Interviewer: How does an antibody grip a patch of Nexilin that is crowded with acidic side chains and interspersed with aromatic ones?

The target sequence is: MKSLFMPILSPKTPTIPVSLKQSLDSIYSRSGAPWFKKSLKNTSVVDGEPVRFTVKITGEPKPQVTWWFEGEMLQDSEDYQYIERGETYCLYLPETFPEDEGEYMCKAVNNRGTSASTCILTIESKS

The starting antibody Fv is: VH: EVQLVESGGGLVQPGKSLKLSCEASGFTFSLKDMHWVRQAPGRGLESVAYITRKSSSGKYADAVKGRFTVSRDNAKNLLFLQMNILKSEDTAMYYCARPGNEGIYWGQGTMVTVSS VL: DIQMTQSPSSLPASLGDRVTINCQASQDIRYLLNWYQQKPGKAPKLLIYYASSLADGVPSRFSGSGSGRDSSFTISSLESEDIGSYYCQQGYYAPLTFGPGTKLEIK

Modelled complex:
């Protein structure tokens, strides 16, 4: 019947393509568990300059998002700005210091699951 | 391991001043907002003041605003609380604190008693 | 500042009772809600962190639940060493703020 039952089956798959790496993610995202449409990327900035981390996360119900540095949750502070627009979430540091260098994580949670994305921030010396 | 050690408490008369210190270790002090929390005998826990990592601003509970000043020395890993015009209501154990994943990291506290 | 409320303020109970204490924050504090036990003359002891995680060495009769603005703390079967004061505390927003406490007493 339906050719390639793949088309009728899922929302998708096939395959394989570049979107195959997404096929498994697609299947899991239909469960409603959070997953990252856009993950964190390693970033480098010059000491004193601002930095913004951006992710896109989907999930149903809409996930709660927290940000972490070196294993500790970042709390609200005038030194960290949190931006949320739809599925897009940002962590913004208006001014960086050498001690801000390290591993950042964005964690998304709902009652269907948990997902996380990490990156490294490198702070370069001023010339 | 995170350690916070308060000092400078003691017995003082109303209207006098006292300066508390807190020495921090086991974490990058200059990255953390730091807090003073107190507990009067037989009473609940109360935030007194906090200061941001940039040392540009302190925030204060209403009961101490204008009388207490929080400051920090990031090079020496020190947090301070200057307490002026002390009142009997300021009698409490004072804790240096920072939030963490598994509760608040506190020191042992330093006792301030304000009594005639 | 985040207002924390806690109920009841005083809780007389009998050994073996199931005891529940409620806590509410004025804004969403995520999961950064902790519960402390304090005995007279002692520093507060952490029992529950992240709303529902049991701290090391804490008996399993203690539990917590909730997220966002509303949380609860339960002792499934009260034991004599559980007498004391209990505080909820939010650690997400500065300043750190605490519930007013619940004094748990034996009837």

Designer: It must accommodate both charged and nonpolar surfaces. All structures and outcomes here are computed, so real binding may differ. H: and L: mark the antibody's heavy and light chains, each numbered sequentially; unprefixed residues are the target's.

Interviewer: What does H:Asp33→Glu/L:Leu32→Phe do?

Designer: H:Asp33 hydrogen-bonds to Ser77 but sits near the like-charged Asp79, while L:Leu32 rests against Met73. The variant is predicted to be neutral. Glutamate keeps the negative charge and only grazes Ser77, and phenylalanine preserves the Met73 contact.

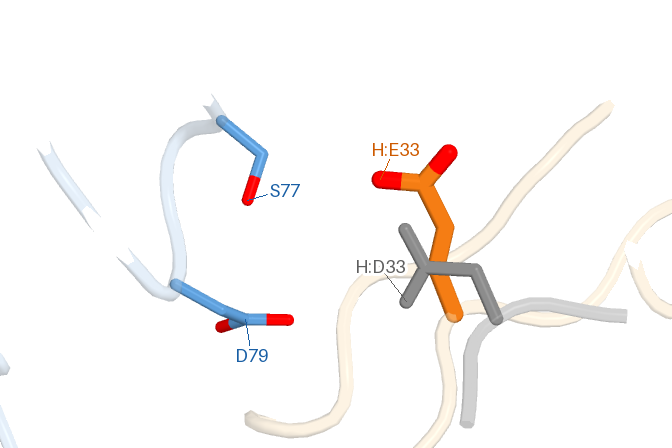
H:Asp33→Glu near Ser77 and Asp79, with the old side chain gray, the new one orange and target residues blue. Throughout, dashed lines are the polar contacts of just the one model drawn; a bond that most other predictions lack is treated as absent in the text.

Interviewer: And H:Ser30→Ala/H:Asn101→Ile?

Designer: H:Ser30 brushes Glu99; H:Asn101 touches Glu72 and hydrogen-bonds to the backbone of Gly71 and Met73. Predicted affinity decreases. The antibody sits differently, with isoleucine against Met73 and alanine making no lasting contact. Isoleucine's side chain cannot hydrogen-bond, which may remove an anchor.

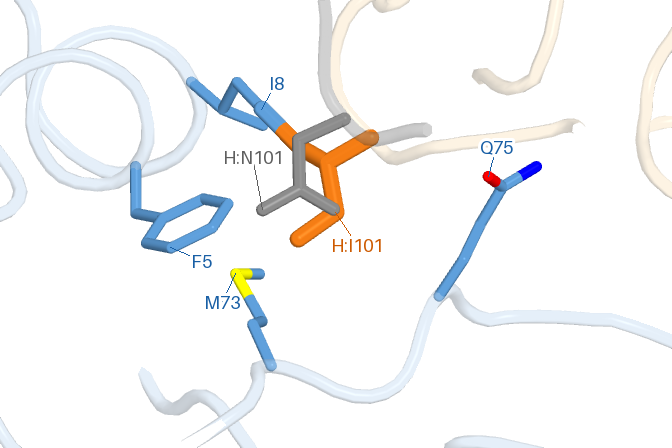
H:Asn101→Ile with Phe5, Ile8, Met73 and Gln75, the old binder overlaid on the new pose.

Interviewer: What about H:His35→Leu/H:Lys54→Arg?

Designer: H:His35 has no stable target contact, whereas H:Lys54 lies against Asp79 and Phe97 and forms a salt bridge with Glu95. The modelled interface deteriorates sharply. No reliable placement emerges, so contacts cannot show which mutation is responsible.

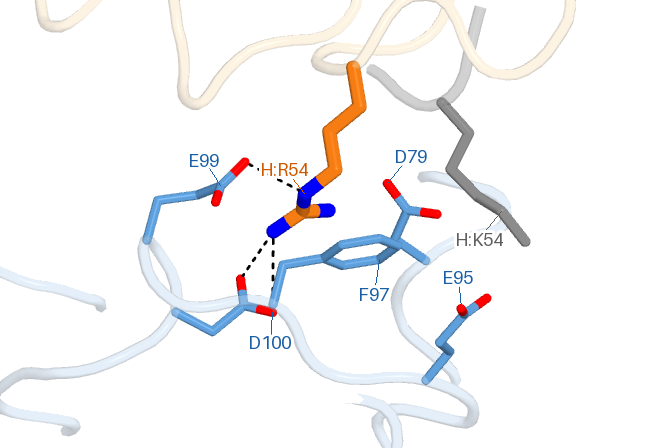
H:Lys54→Arg among Asp79, Glu95, Phe97, Glu99 and Asp100.

Interviewer: How does H:Leu31→Arg/H:Ser56→His fare?

Designer: H:Leu31 leans on Glu99, and H:Ser56 has no regular partner. Predicted affinity is essentially unchanged. Arginine reaches Phe69 and hydrogen-bonds to the Glu99 backbone, while histidine finds nothing. Lost contacts, including H:Thr28 with Glu99, may offset the gains.

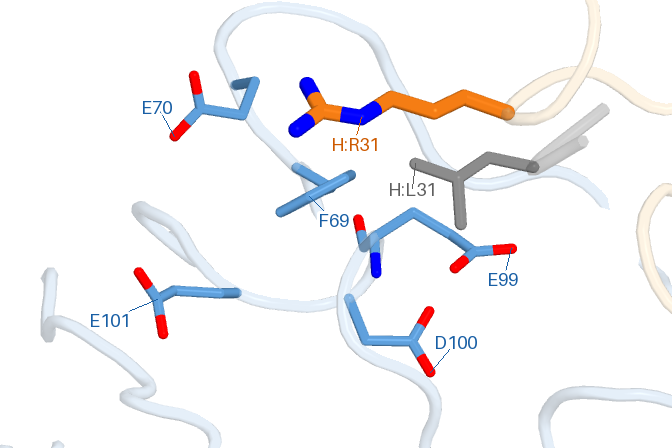
H:Leu31→Arg near Phe69, Glu99 and Asp100.

Interviewer: What happens with H:Lys32→His?

Designer: H:Lys32 forms a salt bridge with Glu72. The mutation is predicted to be strongly deleterious, leaving the complex without a dependable arrangement. Histidine is shorter and mostly uncharged, so this parent sequence may rely on that bridge.

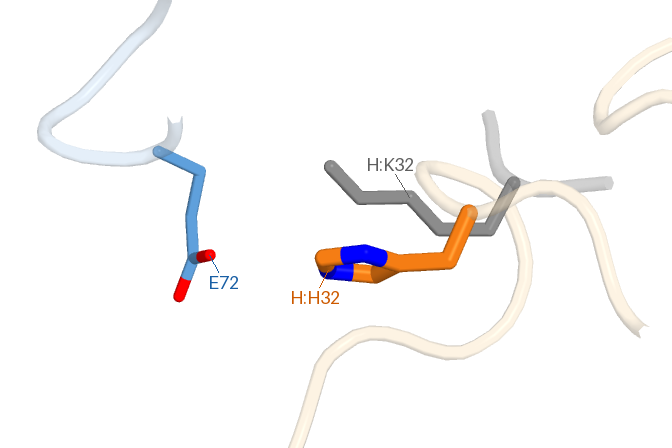
H:Lys32→His beside Glu72.

Interviewer: And H:Ser30→Ile/L:Arg30→Ile?

Designer: H:Ser30 only skims Glu99, as L:Arg30 does Gln64, Val65 and Thr66. The modelled interface improves, and this becomes the parent sequence. H:Ile30 settles against Phe97 and Glu99, and L:Ile30 against Gln64. Firmer packing probably helps, though neither mutation can be credited alone.

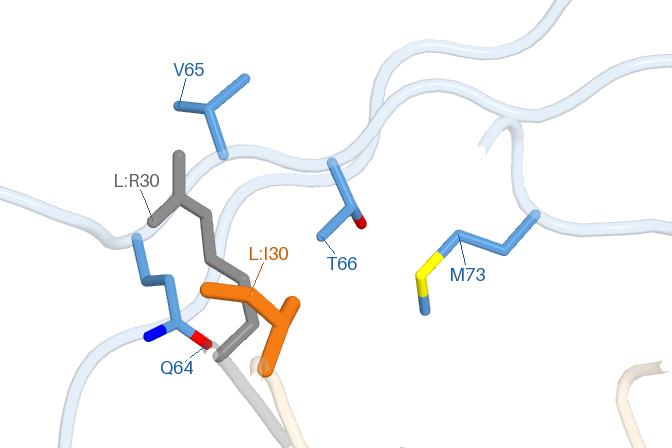
L:Arg30→Ile near Gln64, Val65, Thr66 and Met73.

Interviewer: What comes of H:Lys54→Pro/H:Ser57→Asn?

Designer: H:Lys54 now touches Asp79, Glu95 and Phe97, with a backbone hydrogen bond to Asp79 and its Glu95 salt bridge. H:Ser57 grazes Glu78. Predicted affinity decreases. Proline keeps only Phe97, asparagine has no steady partner, and H:Arg53 loses its bridge to Asp79. Proline lacks both a charge and a backbone NH, which plausibly matters beside these acids.

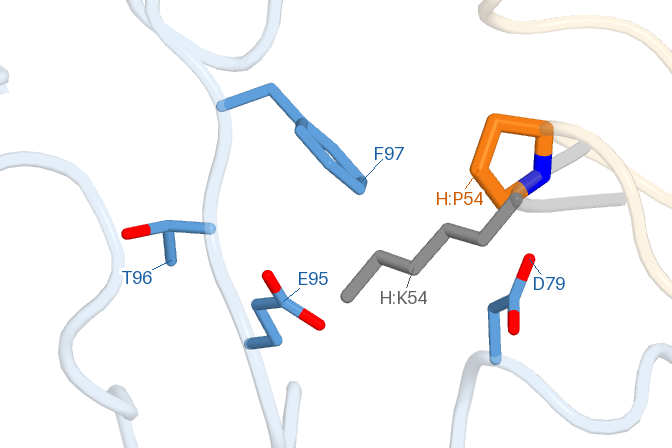
H:Lys54→Pro with Asp79, Glu95, Thr96 and Phe97.

Interviewer: What about H:Ser56→Leu?

Designer: H:Ser56 has only a glancing contact with Glu78. The change is predicted to be neutral. Like histidine earlier, leucine does not engage the target, suggesting a peripheral position.

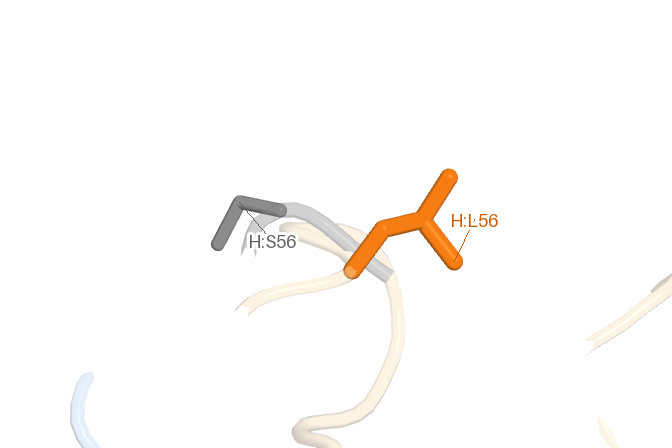
H:Ser56→Leu, the old binder overlaid on the new pose, with no target residue near enough to draw.

Interviewer: And H:Leu31→Ile?

Designer: H:Leu31 rests on Glu99. Predicted affinity increases, and the mutation joins the parent sequence. Isoleucine touches both Glu99 and Phe69, and H:Arg53 gains contact with Phe97, although some Asp79 contacts go. Arginine also reached Phe69 without a net gain, so the advantage may lie in a compact branched shape fitting both neighbors.

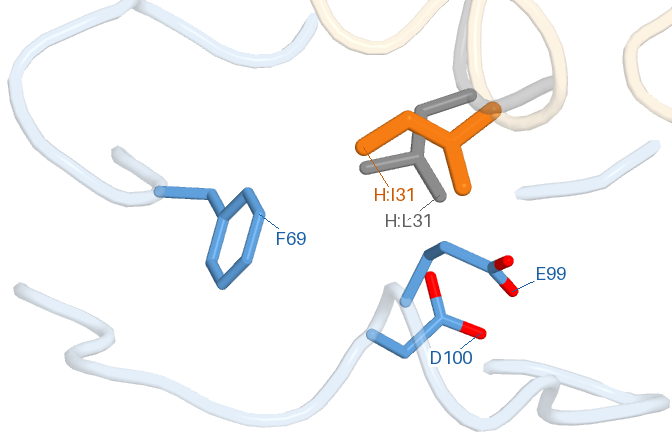
H:Leu31→Ile near Phe69, Glu99 and Asp100.

Interviewer: How does H:Asp33→Pro behave?

Designer: H:Asp33 still bonds to Ser77, close to Asp79. The mutation is predicted to be beneficial and is carried forward. Proline nestles against Asp79 and Tyr80, and backbone hydrogen bonds appear from H:Ile31 to Tyr80 and from H:Arg53 to Asp79. A small uncharged ring probably relieves repulsion that glutamate would retain, and may stiffen the loop.

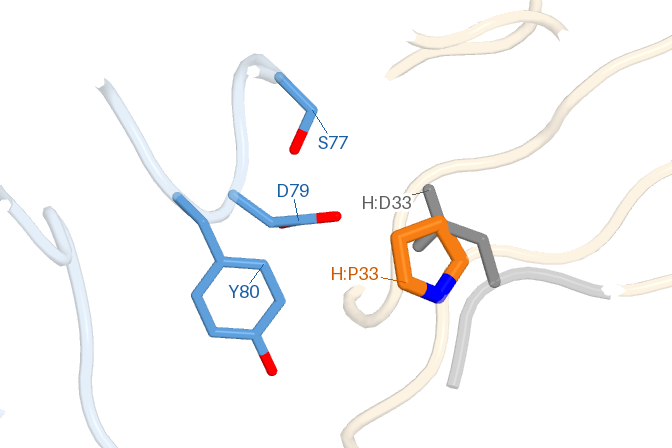
H:Asp33→Pro with Ser77, Asp79 and Tyr80.

Interviewer: What does H:Arg53→Asn do?

Designer: H:Arg53 forms salt bridges with Asp79 and Asp100, hydrogen-bonds to Tyr80 and the Glu95 backbone, and lies against Phe97. Predicted affinity decreases steeply. Asparagine retains only Asp79, through packing and a backbone hydrogen bond, and H:Lys54 loses its Glu95 bridge. Arginine's reach and charge apparently hold this acidic cluster.

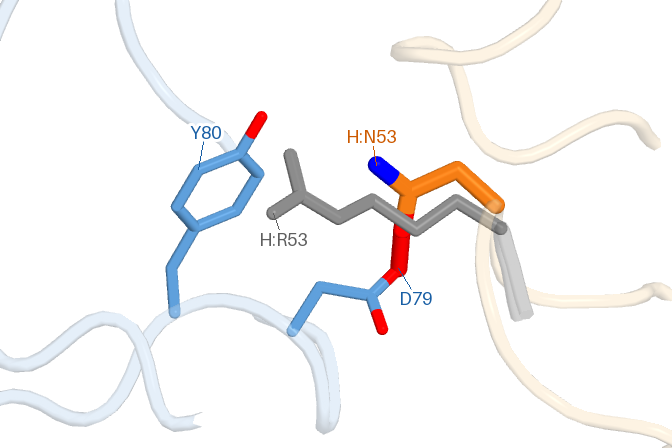
H:Arg53→Asn near Asp79 and Tyr80, the old binder overlaid on the new pose.

Interviewer: And H:Asn101→Asp/L:Tyr93→Glu?

Designer: H:Asn101 bonds to the Gly71 and Met73 backbone beside Glu72. L:Tyr93 lies against Asp76 and makes a backbone hydrogen bond to Gln75. The modelled interface deteriorates severely, with no trustworthy binding geometry. Both mutations put negative charge next to target acids, so repulsion is plausible, but their effects cannot be separated.

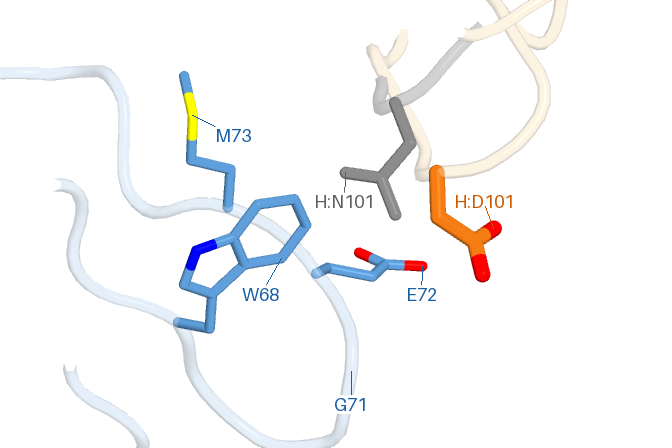
H:Asn101→Asp with Trp68, Gly71, Glu72 and Met73.

Interviewer: What about H:Pro33→Trp?

Designer: H:Pro33 sits against Asp79 and Tyr80. The variant is predicted to be highly deleterious, and its placement becomes uncertain. Tryptophan is probably too bulky for the space proline fills.

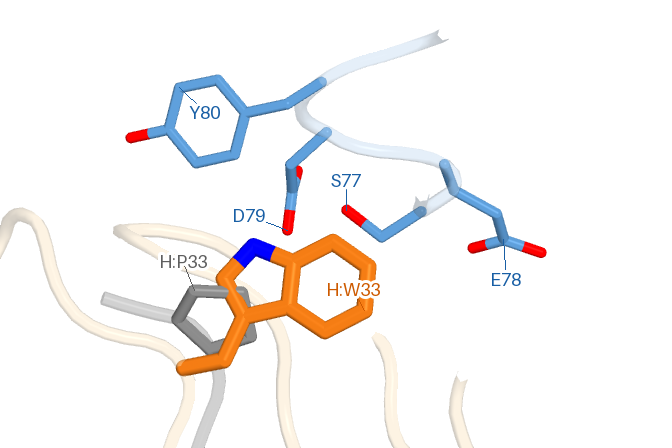
H:Pro33→Trp near Ser77, Glu78, Asp79 and Tyr80, the variant overlaid on the earlier pose.

Interviewer: How does H:Lys32→His/L:Tyr92→Lys fare?

Designer: H:Lys32 bridges to Glu72, while L:Tyr92 touches Tyr82 and shares a backbone-to-backbone hydrogen bond with Asp76. Predicted affinity increases, and both mutations are kept. Histidine only brushes Glu72; lysine keeps the backbone bond but loses Tyr82. These contacts do not explain the gain. H:Lys32→His alone was strongly deleterious in the earlier prediction, so the intervening mutations or the new lysine may compensate.

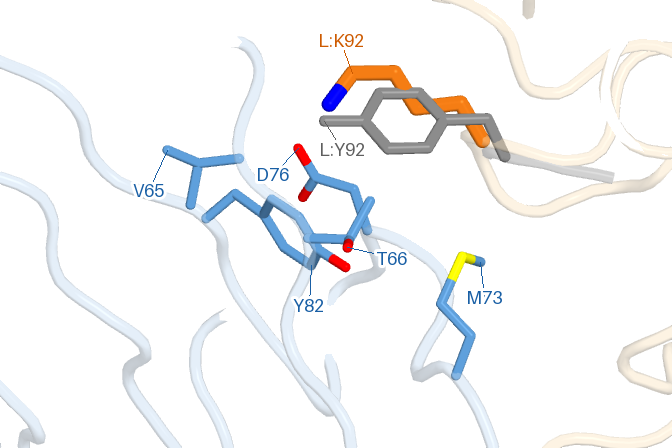
L:Tyr92→Lys near Val65, Thr66, Met73, Asp76 and Tyr82.

Interviewer: Which design is best overall?

Designer: That one, combining H:Ser30→Ile/H:Leu31→Ile/H:Lys32→His/H:Asp33→Pro/L:Arg30→Ile/L:Tyr92→Lys. Its modelled interface is confident and greatly improved over the start.

Its sequence is: VH: EVQLVESGGGLVQPGKSLKLSCEASGFTFIIHPMHWVRQAPGRGLESVAYITRKSSSGKYADAVKGRFTVSRDNAKNLLFLQMNILKSEDTAMYYCARPGNEGIYWGQGTMVTVSS VL: DIQMTQSPSSLPASLGDRVTINCQASQDIIYLLNWYQQKPGKAPKLLIYYASSLADGVPSRFSGSGSGRDSSFTISSLESEDIGSYYCQQGKYAPLTFGPGTKLEIK

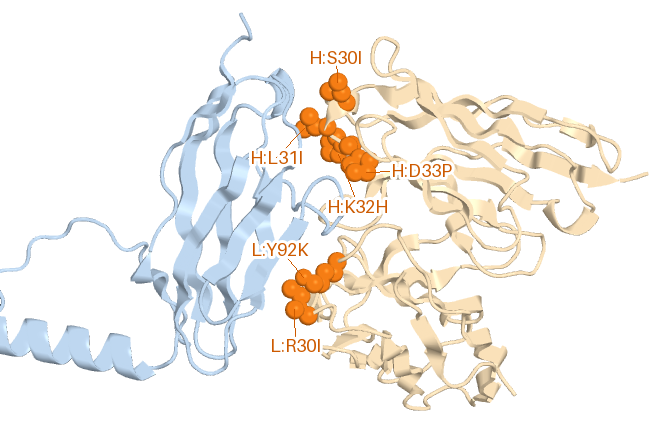
The final complex, with the target pale blue, the binder pale orange and side chains differing from the start as orange spheres.

Interviewer: So what does this target want from a binder?

Designer: The predictions favor long, positive side chains facing its acids: above all H:Arg53 at Asp79 and Asp100, alongside H:Lys54 at Glu95 and H:Arg98 at Glu72. They favor branched hydrophobic residues at H:30 and H:31, against Phe97, Phe69 and Glu99, and probably at L:30, against Gln64. H:33 suits a small uncharged ring. H:Asn101 supplies a neutral amide for the target backbone, while light-chain residues 91 to 94 hold Gln75 and Asp76 through backbone hydrogen bonds.

They disfavor shortening H:Arg53 and placing a large aromatic at H:33. Paired mutations also caution against replacing H:Lys54 or H:Asn101, or adding negative charge beside Glu72 and Asp76. Whether H:32 can give up its salt bridge appears to depend on the surrounding sequence.